# Redesigning a minibinder against an integration host factor-like protein

The target is an integration host factor-like helix-two turn-helix domain-containing protein from Streptosporangiaceae.

Target sequence: MRDDGAVASAGVYGGRACDQPIYLRESSSMALPTMTPEQRANALVRSAEARRFRIELLAEVKSGKTSVAEVFGRSGEDIVKRTRVVQVLRAVPGYGPAKVAALMATSGVDERRRVGGLTEQQRDRLLTALAD

Starting binder: DLYEYLKRSLEELEEMERYEEMESVFRAMLRALREALRNYEENGDEEALREIAEHDTFPIMVDDYLN

In silico complex, binder last:
Amino acid sequence: MRDDGAVASAGVYGGRACDQPIYLRESSSMALPTMTPEQRANALVRSAEARRFRIELLAEVKSGKTSVAEVFGRSGEDIVKRTRVVQVLRAVPGYGPAKVAALMATSGVDERRRVGGLTEQQRDRLLTALAD
Amino acid sequence: DLYEYLKRSLEELEEMERYEEMESVFRAMLRALREALRNYEENGDEEALREIAEHDTFPIMVDDYLN
């Protein structure tokens, strides 16, 4: 049984100099950052919108309405930046898991790489290989 | 298993942070995660890792930025 409440309350001053000595353990006052209800709701809405957008983006690649080059050119868009390169390539008709893995390996692109993380050289190598 | 999951999550979130600004609550959670992983590596304190994984902010941050 510990009385840590009195120690933690000393930190409410505007100045931090009147707090407990720094060698006191802070583990008893640990507080993980908590979202406000508004922050939580906004994050959930963003997540849902991102999923919907990505589904549509990948469907456009599959149908041929959008090329991989066009997707890579949109790397300034947040949801496009976050999309994994493997997902974009897998959406191309005729590109199954083995073909995509080989393409990424020969282009020097890690399997977890997102569109926003491609260097110019990696982008160029991928696009050149797709034109084959 | 828990340690490896959180370690990989941190690596991905730090990479994502290079691409975009994160909200301050999420940056604070990243700092807490970074410290908990360090403490586990140095002292074997798995409790702090579990506390982060079970905290509501962490799974929502992962869903928002990584999925």
């Amino acid at each position: 049984m510990r009385d840590d409440g009195a120690v933690a309350s000393a930190g409410v001053y505007g100045g931090r100099a009147c707090d407990q000595p720094i060698y006191l353990r802070e583990s008893s006052s640990m507080a993980l950052p908590t979202m406000t209800p508004e922050q939580r709701a906004n994050a959930l809405v963003r997540s849902a919108e991102a999923r919907r957008f990505r589904i549509e983006l990948l469907a456009e690649v599959k149908s041929g309405k959008t090329s991989v080059a066009e997707v890579f050119g949109r790397s300034g868009e947040d949801i496009v930046k976050r999309t994994r390169v493997v997902q974009v390539l897998r959406a191309v008709p005729g590109y199954g898991p083995a073909k995509v893995a080989a393409l990424m390996a020969t282009s020097g692109v890690d399997e977890r790489r997102r569109v926003g993380g491609l260097t110019e050289q990696q982008r160029d190598r991928l696009l050149t290989a797709l034109a084959d | 298993d828990l340690y490896e999951y959180l370690k990989r999550s941190l690596e991905e979130l730090e990479e994502m942070e290079r691409y975009e600004e994160m909200e301050s609550v999420f940056r604070a959670m990243l700092r807490a995660l970074r410290e908990a992983l360090r403490n586990y590596e140095e002292n074997g304190d798995e409790e702090a890792l579990r506390e982060i994984a079970e905290h509501d902010t962490f799974p929502i941050m992962v869903d928002d930025y990584l999925n």

Every structure and every effect on binding described here is a computed prediction, not a measurement.

## Round 1: Met16Ile

Met16, in the binder's first helix, lies against target Arg82 and Arg114. With isoleucine, predicted affinity increases, and this design becomes the reference, the best so far and the basis for further swaps.

Ile16 keeps only the Arg114 contact, but nearby, binder Glu15 gains a salt bridge to target Arg113, and binder Tyr19 settles against target Lys81 and hydrogen-bonds to its backbone. The shorter side chain may let this helix seat more closely.

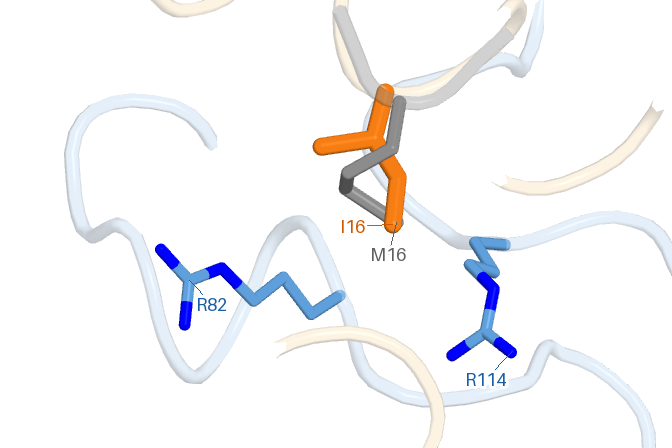
Met16Ile beside target Arg82 and Arg114, with the old side chain gray, the new one orange and target residues blue. Dashes in these pictures mark polar contacts in a single prediction; the text follows the consensus of the predictions, so the two can differ.

## Round 2: Leu66Tyr

In the binder's fourth helix, Leu66 rests on target Arg114 and hydrogen-bonds through its backbone to Arg84 and Arg114. The swap is predicted to be damaging, so leucine stays. Tyr66 only grazes target Arg54, Arg84 and Arg114, suggesting that the bulky ring displaces the backbone from its partners.

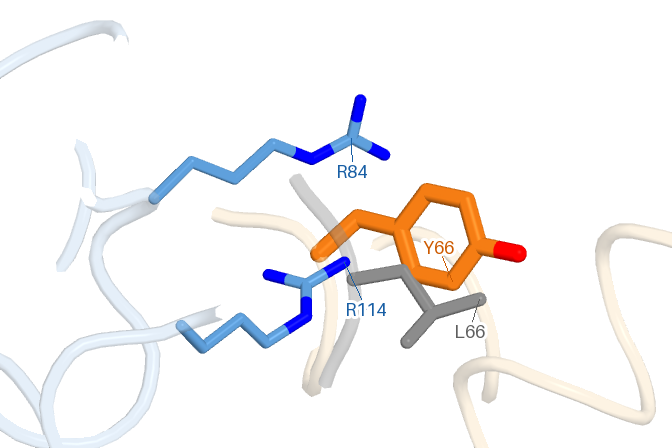
Leu66Tyr with target Arg84 and Arg114.

## Round 3: Asp64Glu

Binder Asp64, also in helix 4, forms salt bridges with target Arg46 and Arg82, and its backbone bonds to Arg82. The modelled interaction gets stronger with glutamate, which joins Ile16 in the reference.

Glu64 gives up the Arg82 salt bridge but keeps the other links, lies along Arg46 and adds a backbone hydrogen bond to target Ser47. Since the charge is unchanged, the gain probably comes from fit, with the extra methylene letting both side chain and backbone reach partners comfortably.

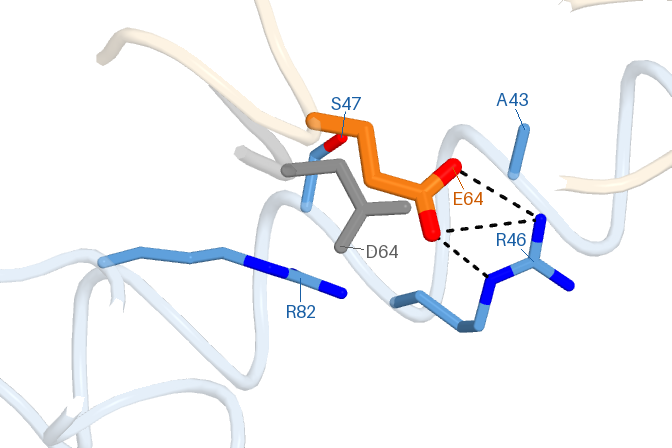
Asp64Glu among target Ala43, Arg46, Ser47 and Arg82.

## Round 4: Glu51Arg

Glu51, in binder helix 3, only brushes target Ser29 and Leu32. Reversing its charge leaves predicted affinity about level, and the reference stands. Arg51 is similarly loose near these residues and target Ser28, so charge seems to matter little here.

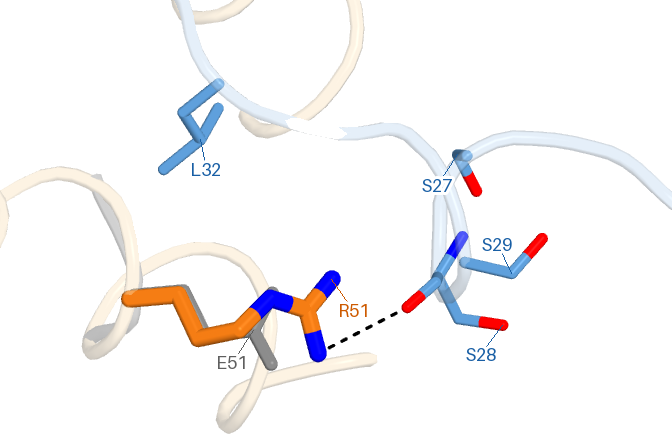
Glu51Arg near target Ser27, Ser28, Ser29 and Leu32.

## Round 5: Ile52Val

Next door, binder Ile52 makes a hydrophobic contact with target Leu32. Valine is predicted to be tolerated but is not adopted. It still reaches Leu32, and binder Met29 now does too, perhaps making up for the lost carbon.

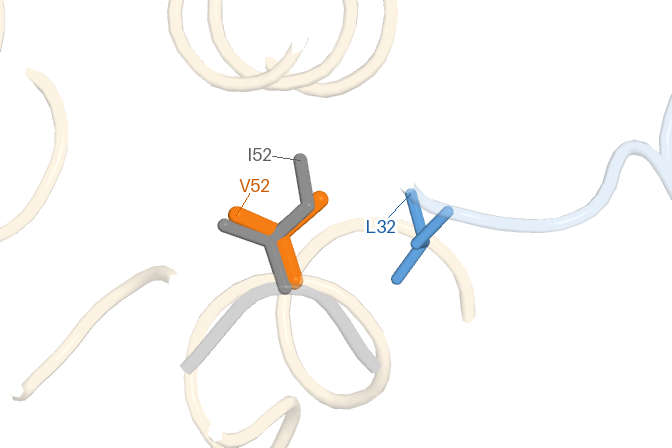
Ile52Val beside target Leu32.

## Round 6: Glu20Ser

Glu20, in the loop after binder helix 1, pairs with target Arg82 but also presses against the like-charged Asp78. The serine variant roughly matches the reference in silico and is set aside.

Ser20 hydrogen-bonds to Asp78, and binder Ile16 picks up Arg82. However, the salt bridge goes, as does the bond from binder Tyr19 to the target's Lys81 backbone. These losses plausibly cancel the relief from repulsion.

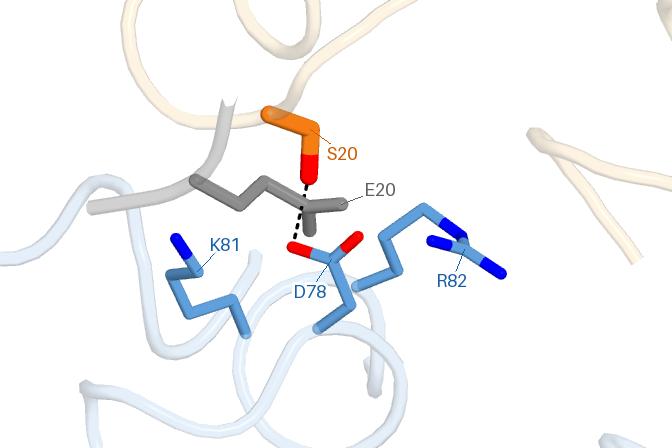
Glu20Ser with target Asp78, Lys81 and Arg82.

## Round 7: Leu66Phe

In the current reference, binder Leu66 hydrogen-bonds through its backbone to target Arg114. Predicted affinity decreases with phenylalanine, and leucine is retained. The ring leans on Arg114, but the backbone bond disappears. Taken with tyrosine, this points to aromatic bulk as the problem, rather than the hydroxyl.

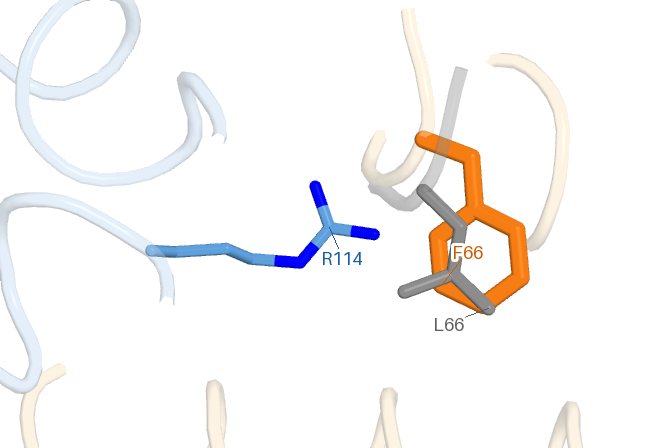
Leu66Phe beside target Arg114.

## Round 8: Glu35Gln

Glu35, in binder helix 2, has no stable partner on the target. Neutralizing it is expected neither to help nor to hurt, so the reference holds. Gln35 finds no partner either, which probably explains the indifference.

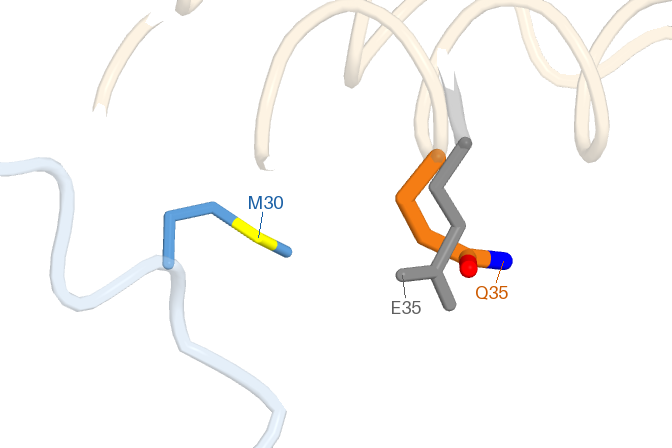
Glu35Gln with target Met30.

## Round 9: Arg8Gln

Arg8, in binder helix 1, lies against target Arg112, bringing positive charges together. With glutamine the modelled interaction is about as strong, and arginine stays. Gln8 keeps the contact and replaces the repulsion with a hydrogen bond. That looks favorable, and the contacts do not explain the lack of gain.

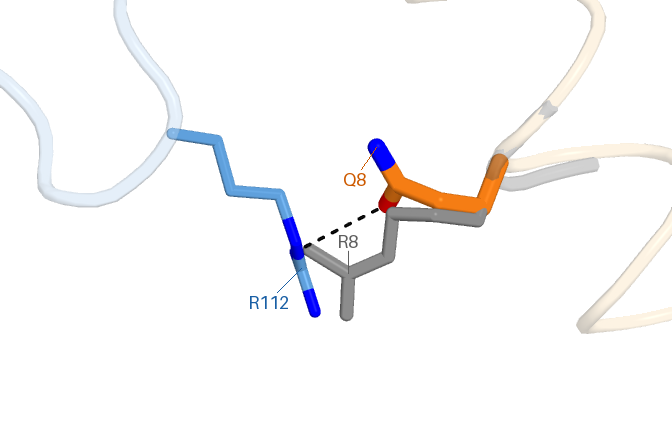
Arg8Gln beside target Arg112.

## Round 10: Glu54Arg

Glu54, in binder helix 3, makes no lasting contact with the target. Arginine is predicted to be tolerated, without displacing the reference. It is equally unengaged, so the reversed charge apparently has little to act on.

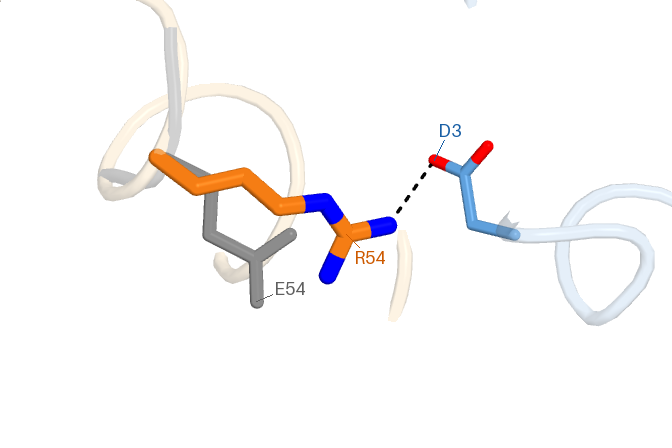
Glu54Arg with target Asp3, the old binder superimposed on the new pose.

## Round 11: Glu54Ser

The same unpaired binder glutamate now becomes serine. Predicted affinity is essentially unchanged, and the swap is dropped. Ser54 also holds nothing on the target, suggesting that length is unimportant here.

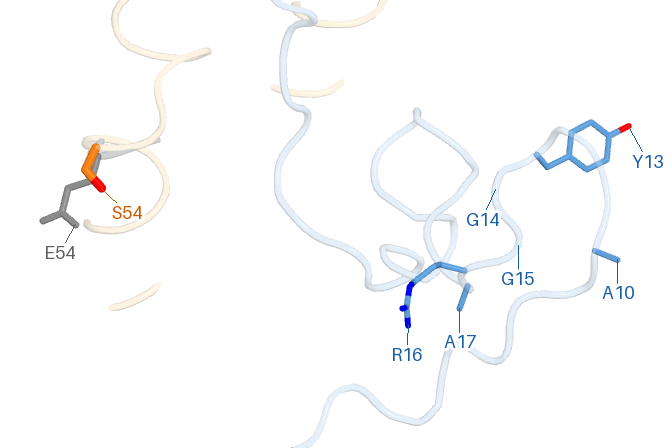
Glu54Ser with target Ala10 and the stretch from Tyr13 to Ala17.

## Round 12: His55Ser

His55, in the loop between binder helices 3 and 4, touches target Leu32 and Thr34 and hydrogen-bonds to the latter. Serine performs about equally in silico and is not carried forward. It retains only a glancing contact with Leu32, so the histidine's interactions probably contribute little on balance.

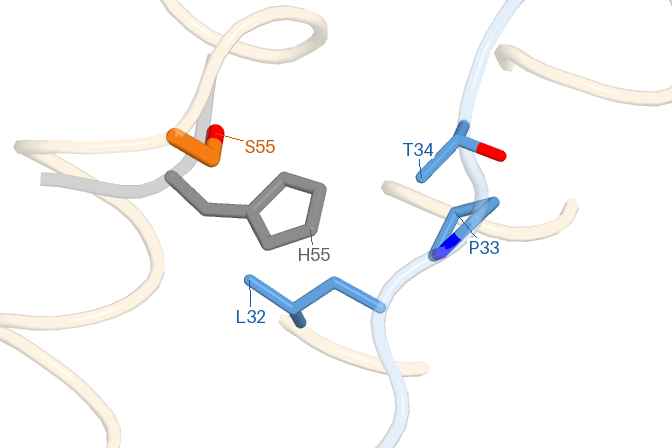
His55Ser near target Leu32, Pro33 and Thr34.

## Round 13: Ala28Met

Ala28, in binder helix 2, sits against target Pro33. Methionine is expected to make little difference to binding, and alanine remains. The longer side chain meets the same proline and recruits nothing new, so its added surface seems to go unused.

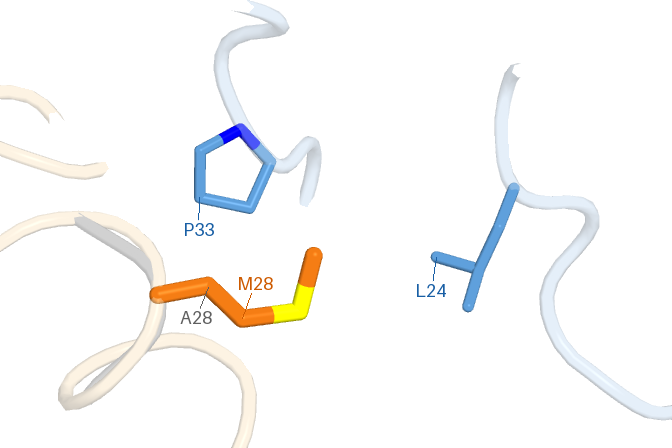
Ala28Met with target Leu24 and Pro33, the old binder superimposed on the new pose.

## Round 14: Glu54Thr

Binder Glu54, still without a target partner, is swapped for the branched threonine. The modelled interaction holds steady, and the reference is unchanged. Like arginine and serine, Thr54 forms no persistent contact, consistent with a position outside the interface.

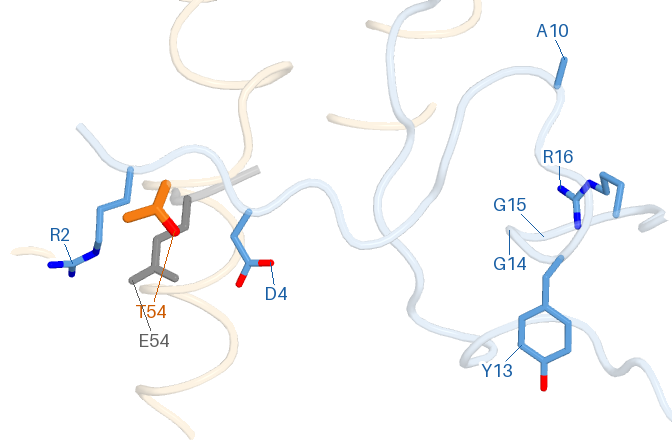
Glu54Thr with target residues including Arg2, Asp4, Tyr13 and Arg16.

## Round 15: Asp63Pro

Asp63, in binder helix 4, hydrogen-bonds to target Ser47 and forms a salt bridge with Arg51. The proline variant underperforms in silico and is discarded.

Pro63 loses both interactions and merely skims Ser47, although the backbone of binder Leu66 regains a bond to target Arg84. The missing carboxylate is a likely cause. Proline also lacks a backbone NH and may disturb the helix, and this swap cannot separate the two effects.

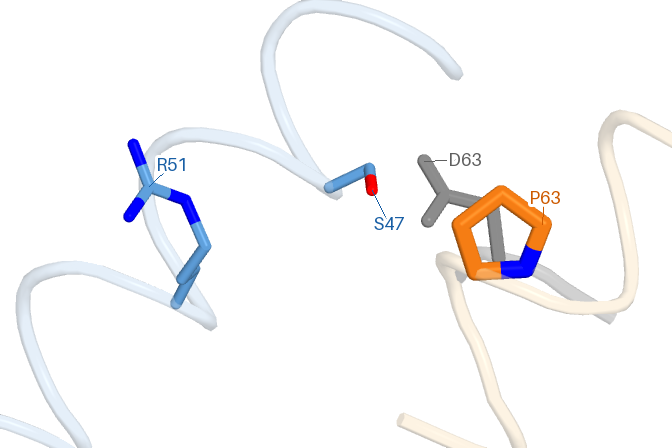
Asp63Pro with target Ser47 and Arg51.

## Round 16: Tyr5Ile

Tyr5, early in binder helix 1, does not consistently touch the target. Isoleucine is predicted to be tolerated, and the reference keeps tyrosine. Ile5 is no more involved, so the ring appears dispensable for the interface.

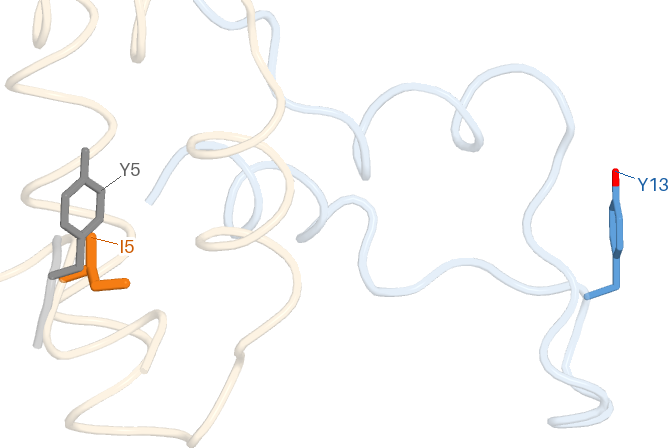
Tyr5Ile with target Tyr13.

## Round 17: Tyr19Phe

Tyr19, at the end of binder helix 1, nestles against target Lys81 and Gly116. Its backbone bonds to Lys81, and its hydroxyl to that lysine's backbone. Removing the hydroxyl leaves predicted affinity about the same, so tyrosine stays.

Phe19 keeps its backbone bond and spreads over target Lys81, Arg82, Gly116 and Gly117. Elsewhere, binder Arg18 approaches the like-charged target Arg113, and binder Arg8 stops resting on target Arg112. Broader ring contact may offset the lost hydrogen bond.

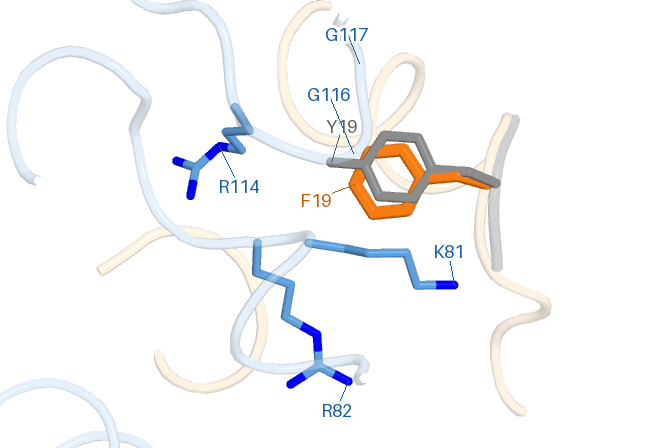
Tyr19Phe among target Lys81, Arg82, Arg114, Gly116 and Gly117.

## The resulting design

The best design carries Met16Ile and Asp64Glu. It outperforms the starting binder in silico by a wide margin, and its interface is predicted with confidence.

Final binder: DLYEYLKRSLEELEEIERYEEMESVFRAMLRALREALRNYEENGDEEALREIAEHDTFPIMVDEYLN

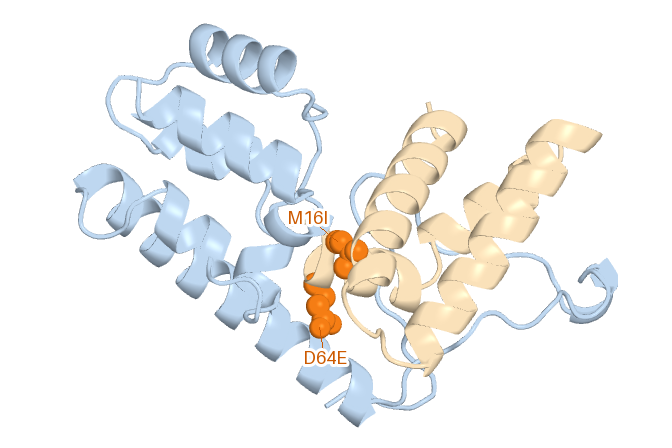
The final complex, with the target pale blue, the binder pale orange and the Met16Ile and Asp64Glu side chains as orange spheres.

## What this target wants from a binder

The predictions favor an acidic face matched to an arginine-rich site. Binder Glu12 pairs with target Arg84, Arg112 and Arg114, binder Glu15 with Arg113, and binder Glu23 with Arg46, though none of these positions is tested. In helix 4, the predictions prefer glutamate to aspartate at binder position 64, against target Arg46, and favor keeping Asp63 for target Ser47 and Arg51.

Shape matters alongside charge. Near target Arg114, the binder is predicted to do best with branched aliphatic side chains, Ile16 and Leu66. At binder position 19, either tyrosine or phenylalanine serves against target Lys81 and Gly116. Binder Val25, Phe26, Ala28, Met29, Ile52 and Ile60 provide nonpolar cover for target Leu32, Pro33 and Met35, with some latitude in size at 28 and 52.

The predictions argue against tyrosine or phenylalanine at binder position 66 and proline at 63, all of which cost polar contacts along helix 4. They show no clear reward for removing the like-charge pairings at binder positions 8 and 20, or for the swaps tried at 5, 35, 51, 54 and 55.